Designing an antibody against a GreA/GreB domain protein

The target, a Cytophagales protein containing a transcription elongation factor GreA/GreB C-terminal domain: MKGEANQVLLSEEDHRLLTALTENVSAQGNQQEMTLSYEISRAKVLPNDKMPSGAVRLNSQVKVKDLDSNREMQITIVLPQFADVKQNKISVLTPMGSALIGLSEGNKIAWKMPAGIRNLEVLEVTYLGE

The starting antibody Fv: VH: EVKLLESGPGLVQPSQTLSLTCTVSGFSLTDYLVSWVRQPPGKGLEWIAAINDDGIKYYNSALKSRLSINRDTSKSQVFLKMNSLQTEDTAIYFCTRTDGGAPLLYWGPGTMVTVSS VL: DIQMTQSPPSLSASLGDKVTITCQASQDIFFELAWYQQKPGKAPRQLIRYVDTLQLGTPSRFSGSGSGRDFSFSISNVASEDIASYYCLQSGYDVTFGAGTKLEIK

The predicted pose of the binder on its target:
């Protein structure tokens, strides 16, 4: 869960793509994908041209701070077919990608993962376009 | 005071189901993630499953089809089942707890499971 | 799935030596790397988290470094009590241990 204080914002295009991506979750039972499906269903959907510049979208480069270690990282969140480990493009279906999609600059989240909870803060978002 | 203790059958036959129990004390299962890790004799460590404070379950993808993790929070117990045992499943099985930002920090002493006909 | 390539598989050292063990991840795991010590017949003990942060009670002769995909663990002034197997662990995605390094004193 992204936390009840965080509003999830999705563009119309991202909502359509993510909805299609998670359509078969109940058939296969992946816990991370079920959680992402829930977050998509509660998201506020905006027209593509009305998306705030600080919102995390598909093809956004995101600077994230781990609040437990005070370390920062930079990743680009993409659809699975565009994942590229050499360019730090991670799939939205990974734990990190699922945690960040639809958040905004300044949001903090405690995201539950296989090794434990990750406390993250979104520092900067740069949308790279479609 | 954090304590984890594994218990299991010791010797099992191939094709049977392994049932392991981790009994914890000094903390509540509703507050912490508990994992299972195994180690075949003379070999390395392999993470196999976890259940978190909310009861969300995680599995090693290579083993997922044979694994089931559950818990009984009122008895402070975590359970691991593994179906269709083979001799390669012979290992010491550990349960372990993540503590804040320190993954797999507290460990039980482990329980040896031998899969042999 | 993330693979962790740990080298070397075994090491032989004299007392007082400095030894170095490496782990390479198949993709960027950022800082989500820990190091464990396992003495014969015992459960593993975490020595280092977040690449270089010593756990409470870890002697200062243990150290870690690295970033991205490439990480190192060093023991300066190797002592007889350091005879053990050492494992890296990544936790940035799922959970993966390296294959381990057995340290012996010659």
């Amino acid at each position: 869960m992204k936390g009840e204080a965080n509003q999830v914002l999705l563009s119309e295009e991202d909502h359509r793509l993510l909805t299609a991506l998670t359509e078969n979750v109940s058939a296969q039972g992946n816990q991370q994908e079920m959680t992402l499906s829930y977050e998509i269903s509660r998201a506020k959907v905006l027209p593509n041209d009305k998306m705030p510049s600080g919102a995390v979208r598909l093809n956004s480069q995101v600077k994230v701070k781990d609040l437990d270690s005070n370390r920062e990282m930079q990743i680009t969140i993409v659809l699975p077919q565009f994942a590229d480990v050499k360019q730090n493009k991670i799939s939205v279906l990974t734990p990190m990608g699922s945690a960040l999609i639809g958040l905004s600059e300044g949001n903090k989240i405690a995201w539950k993962m296989p090794a434990g909870i990750r406390n993250l803060e979104v520092l900067e978002v740069t949308y790279l376009g479609e | 005071e954090v304590k984890l203790l594994e218990s299991g059958p010791g010797l099992v036959q191939p094709s049977q189901t392994l049932s392991l129990t981790c009994t914890v004390s000094g903390f509540s299962l509703t507050d912490y993630l508990v994992s299972w890790v195994r180690q075949p004799p003379g070999k390395g460590l392999e993470w196999i499953a976890a259940i978190n404070d909310d009861g969300i379950k995680y599995y090693n993808s290579a083993l997922k089809s044979r694994l089931s993790i559950n818990r009984d929070t009122s008895k402070s117990q975590v359970f691991l089942k593994m179906n269709s045992l083979q001799t390669e499943d012979t290992a010491i099985y550990f349960c372990t707890r993540t503590d804040g930002g320190a993954p797999l920090l507290y460990w039980g002493p482990g329980t040896m499971v031998t899969v042999s006909s | 799935d993330i693979q962790m390539t740990q080298s070397p598989p075994s090491l032989s050292a004299s007392l007082g030596d400095k030894v170095t063990i490496t782990c390479q991840a198949s993709q960027d795991i950022f800082f989500e790397l820990a190091w464990y010590q396992q003495k014969p017949g015992k459960a593993p003990r975490q020595l280092i988290r977040y690449v270089d942060t010593l756990q409470l009670g870890t002697p200062s002769r243990f150290s870690g470094s690295g970033s991205g995909r490439d990480f190192s663990f060093s023991i300066s002034n190797v002592a007889s009590e350091d005879i053990a197997s050492y494992y890296c662990l990544q936790s940035g995605y799922d959970v993966t241990f390296g294959a381990g390094t057995k340290l012996e004193i010659k």

The site spans target strand residues D66, R71, M73, I75, K112 and R118, helix residues P95 and M96, and the loop from M113 to G116. Numbering is sequential along each chain, and residues labelled heavy-chain or light-chain are the antibody's. All structures and binding effects are computed from modelled interfaces, not measured. Each mutant is made from, and compared with, the best design so far.

Q: Heavy-chain G100, in CDR-H3, has no stable contact with the target. Characterise the predicted binding outcome of G100R.

A: Improved binding is predicted, and G100R is kept. Arginine lies against target D68 and forms a salt bridge, while heavy-chain T98 loses its hydrogen bond to the target's A115 backbone. The gain may come from the charge pair, or simply from replacing a flexible glycine.

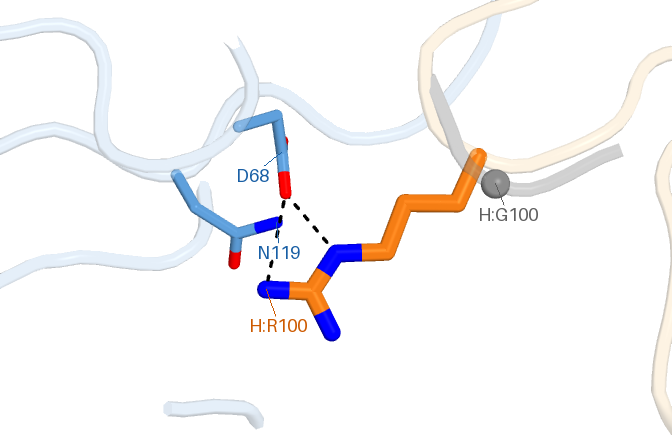
Heavy-chain G100R near target D68 and N119, with the old side chain gray, the new one orange and target residues blue. The close-ups each come from a single predicted structure, whose polar contacts are dashed; the text counts only contacts that most of the models share.

Q: In CDR-L3, light-chain G92 grazes target M113 and R118, and light-chain V95 rests on target P114 and A115. What happens to binding with G92M+V95Y?

A: Predicted binding stays about level, so neither is kept. Methionine meets target M96 and makes a backbone hydrogen bond to R118. Tyrosine hydrogen-bonds to the A115 backbone but leaves P114, and heavy-chain I56 loses target Q31. Gains and losses may cancel, but the mutations cannot be judged separately.

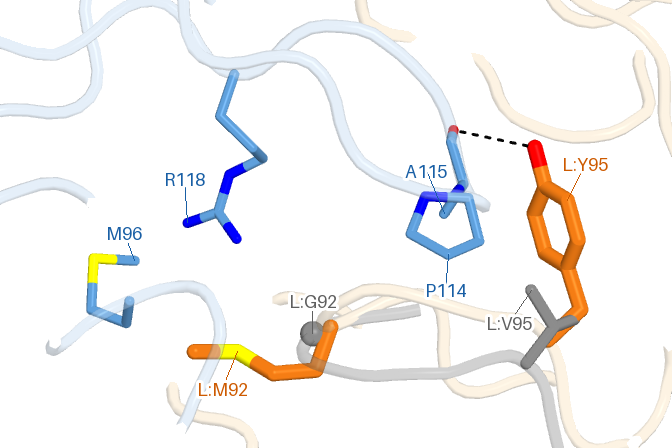
Light-chain G92M+V95Y with target M96, P114, A115 and R118.

Q: Heavy-chain Y58, in CDR-H2, lies against target M113 and P114. Is Y58H worth making?

A: Probably not; binding is predicted to fall. Histidine keeps both neighbours and adds target Q31, but its smaller, more polar ring may cover this nonpolar patch less well.

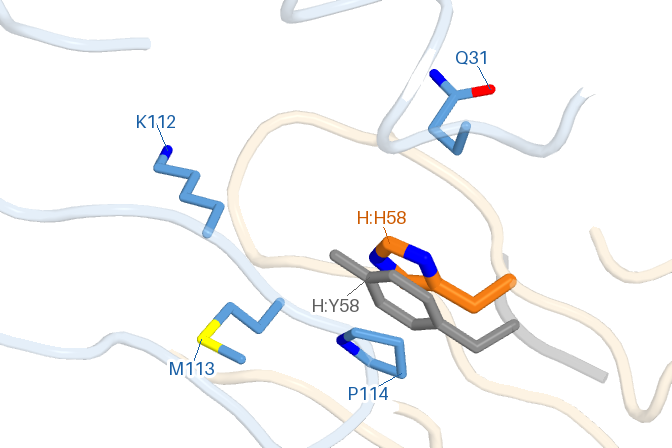
Heavy-chain Y58H with target Q31, K112, M113 and P114.

Q: Heavy-chain R100 forms a salt bridge with target D68. What is the expected binding outcome of R100T?

A: Probably unchanged binding, and arginine stays. Threonine only brushes target D68, I117 and N119. The salt bridge therefore seems dispensable, and the earlier gain may owe more to replacing glycine.

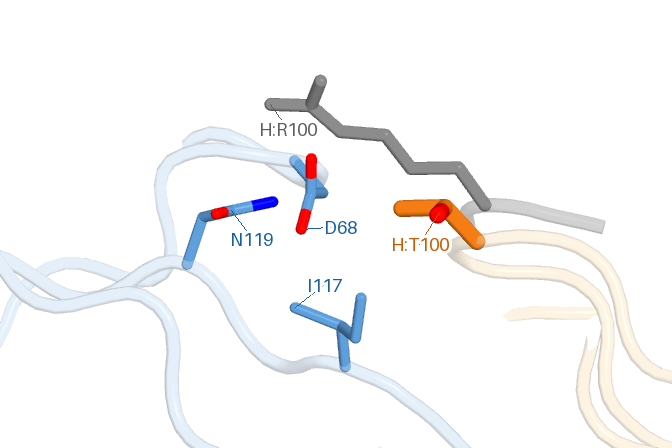
Heavy-chain R100T with target D68, I117 and N119.

Q: Light-chain D52, in CDR-L2, has a salt bridge to target R71. Does D52E tend to improve or spoil binding?

A: It is predicted to spoil it. Glutamate retains the bridge and also lies against R71, so the contacts do not explain the loss. A longer, more flexible side chain may cost more to hold in place.

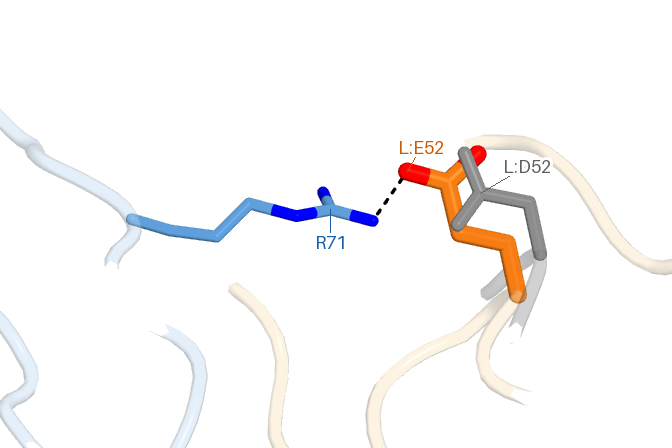
Light-chain D52E with target R71.

Q: Light-chain V95 sits against target P114 and A115. Rate V95W as a modification to binding.

A: Very harmful, by prediction. The mutant cannot be placed reliably on the target, so its contacts are unknown. Tyrosine is tolerated here alongside G92M, but tryptophan's wider ring system may not fit.

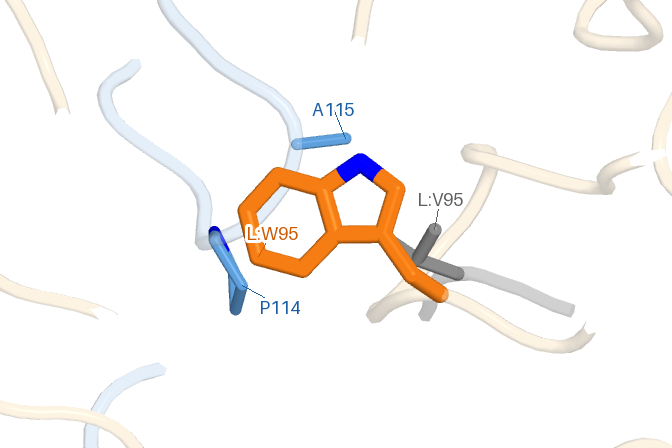
Light-chain V95W with target P114 and A115.

Q: Heavy-chain D53, in CDR-H2, forms a salt bridge with target K112. Characterise the binding outcome of D53R.

A: Impaired binding is predicted. Arginine finds no lasting contact. Reversing the charge removes the bridge and probably repels the lysine.

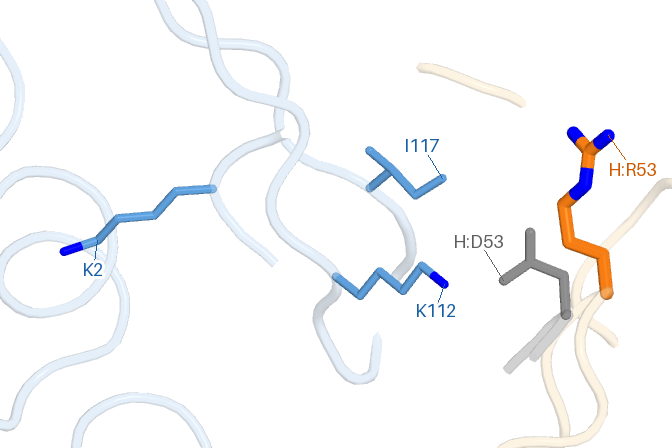
Heavy-chain D53R with target K2, K112 and I117.

Q: Heavy-chain Y58 covers target M113 and P114. What happens to binding when the antibody carries Y58N?

A: Predicted binding deteriorates. Asparagine touches only P114, and light-chain V95 loses that proline, although light-chain F30 gains target I90. Together with Y58H, this suggests that the patch favors a large aromatic ring.

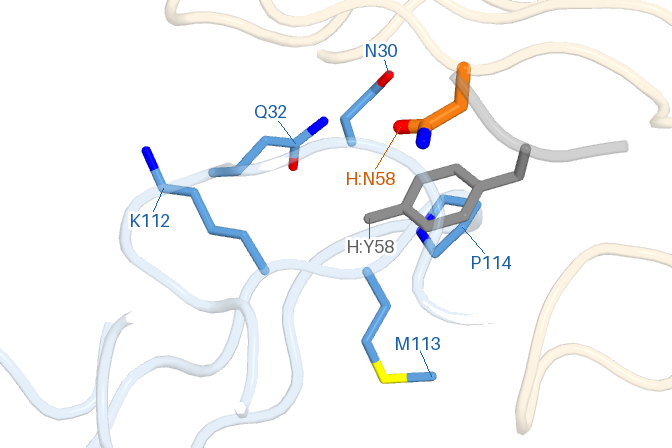
Heavy-chain Y58N with target N30, Q32, K112, M113 and P114.

Q: Light-chain Y93, in CDR-L3, rests on target T94 and P95. Is Y93F worth making?

A: Probably not; a drop in binding is predicted. Phenylalanine touches the same residues, so the contacts offer no explanation. Only the hydroxyl is removed, hinting that a polar group is useful here.

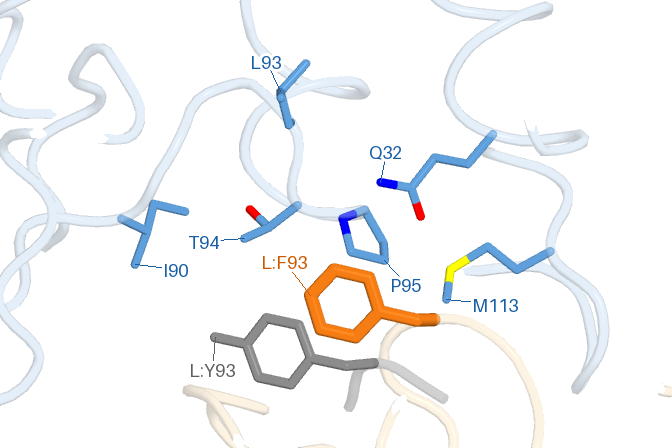
Light-chain Y93F with target Q32, I90, L93, T94, P95 and M113.

Q: Light-chain F30, in CDR-L1, lies on target M73 and I75. What is the expected binding outcome of F30E?

A: Probably diminished binding. Glutamate keeps M73 and forms a salt bridge with target R118, but gives up I75, while heavy-chain I56 loses target Q31. The new charge pair apparently cannot replace a ring on this hydrophobic strand surface.

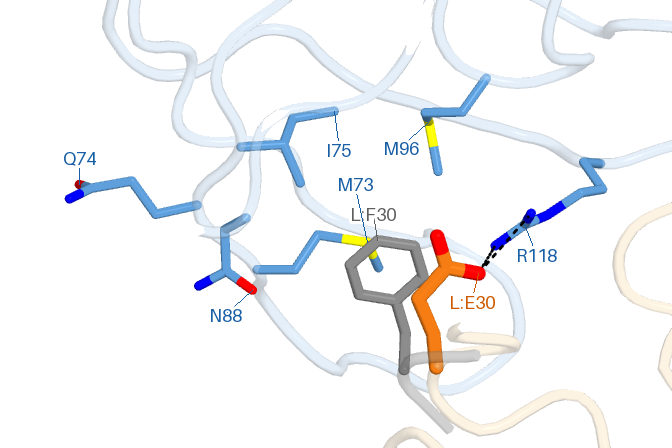
Light-chain F30E with target M73, Q74, I75, N88, M96 and R118.

Q: Light-chain F31, also in CDR-L1, leans on target R71. Would F31I help or hurt binding?

A: It is predicted to hurt. Isoleucine touches R71 and M73, and contacts shift elsewhere. Among other changes, light-chain Y50 trades target D68 for R118, and heavy-chain I56 loses target Q31. A flat ring may suit the arginine better than a branched chain, though the rearrangement obscures the cause.

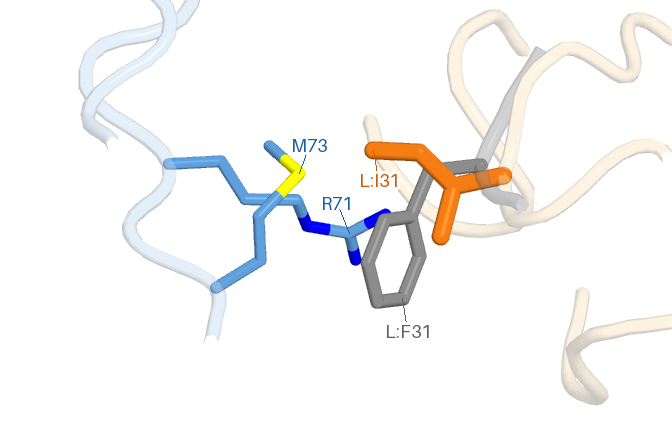
Light-chain F31I with target R71 and M73, the old antibody laid onto the new pose.

Q: Light-chain E32, in CDR-L1, has a salt bridge to target R118 and lies near the similarly charged target D66. Rate E32Y as a modification to binding.

A: Highly beneficial, by prediction, and E32Y is kept. Tyrosine hydrogen-bonds to D66 and nestles against D66, M73, M96 and R118. Light-chain T53 and S91 gain hydrogen bonds to target R71 and R118 respectively, while light-chain Y50 loses target D68. Relieving the repulsion and covering the methionines probably outweigh the lost salt bridge.

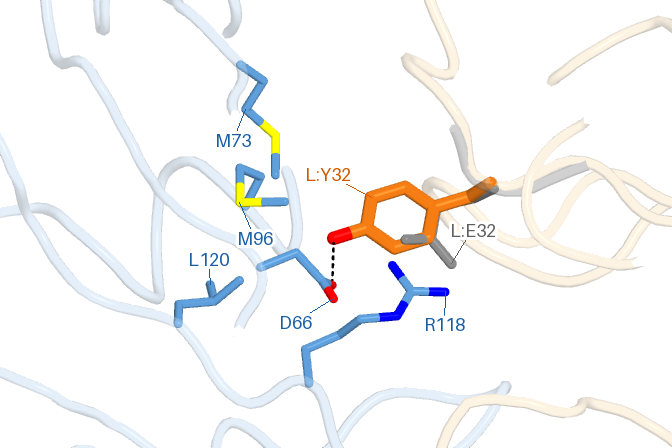
Light-chain E32Y with target D66, M73, M96, R118 and L120.

Q: Light-chain G92 skims target M113 and R118, and light-chain Y93 touches target T94. Characterise the binding outcome of G92F+Y93E.

A: Improved binding is predicted, and both are kept. Phenylalanine meets target M96 and makes a backbone hydrogen bond to R118. Glutamate lies against P95 and M96, hydrogen-bonding to T94 and the M96 backbone. Heavy-chain W47 loses target P114, and light-chain S91 loses a hydrogen bond to R118. Added hydrophobic cover and an acid suited to the start of a helix may both help, but neither mutation is tested alone.

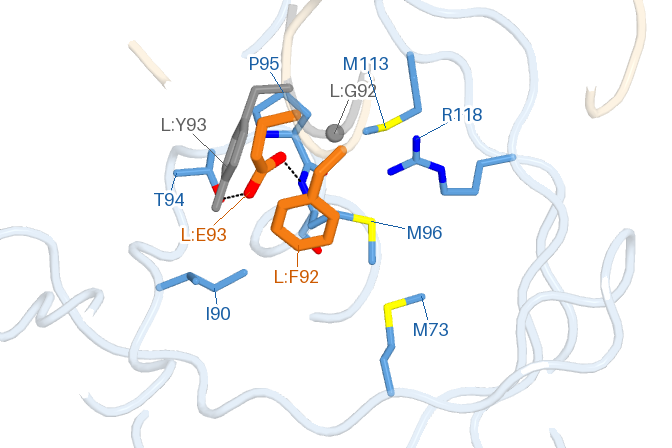
Light-chain G92F+Y93E with target M73, I90, T94, P95, M96, M113 and R118.

Q: In CDR-H2, heavy-chain D54 has a salt bridge to target K112, and heavy-chain I56 touches target Q31. What happens to binding with D54E+I56Y?

A: Predicted binding stays about level, and the pair is not kept. The bridge and the Q31 contact persist, and both new side chains lie against K112. Extra contact with a flexible lysine may add little.

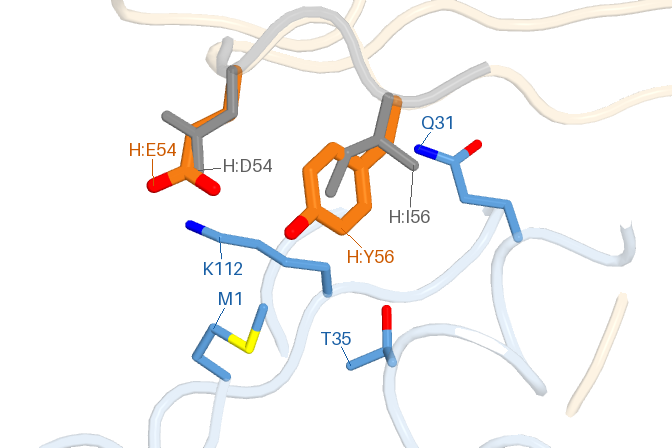
Heavy-chain D54E+I56Y with target M1, Q31, T35 and K112.

The best design overall carries heavy-chain G100R and light-chain E32Y+G92F+Y93E. It has a confidently modelled interface and is predicted to bind far better than the start.

Its sequence: VH: EVKLLESGPGLVQPSQTLSLTCTVSGFSLTDYLVSWVRQPPGKGLEWIAAINDDGIKYYNSALKSRLSINRDTSKSQVFLKMNSLQTEDTAIYFCTRTDRGAPLLYWGPGTMVTVSS VL: DIQMTQSPPSLSASLGDKVTITCQASQDIFFYLAWYQQKPGKAPRQLIRYVDTLQLGTPSRFSGSGSGRDFSFSISNVASEDIASYYCLQSFEDVTFGAGTKLEIK

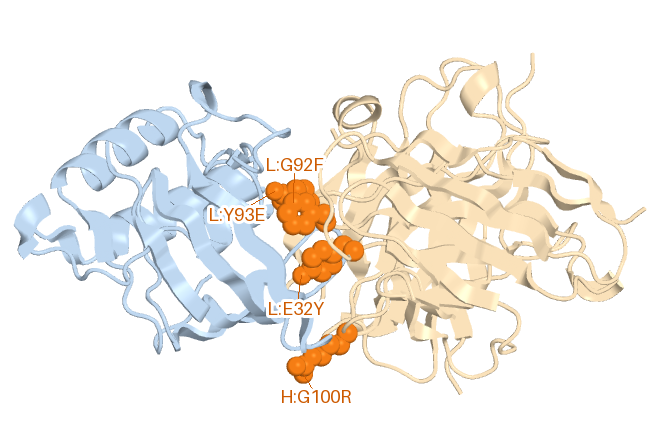
The final complex, with the target pale blue, the antibody pale orange and side chains that differ from the start as orange spheres.

For this target, the predictions favor aromatic light-chain residues over the strand face: F30 on target M73 and I75, F31 on R71, and especially Y32, whose hydroxyl meets D66. Near target T94 to M96, they favor light-chain F92 and E93 together. The target's M113 to A115 loop suits heavy-chain Y58 and light-chain V95. Target K112 suits an acid at heavy-chain 53, and target R71 prefers aspartate to glutamate at light-chain 52. At heavy-chain 100, arginine or threonine appears preferable to glycine.

The predictions argue against an acid facing target D66, a positive charge facing target K112, tryptophan at light-chain 95, and smaller or charged replacements for the rings at light-chain 30 and 31 or heavy-chain 58.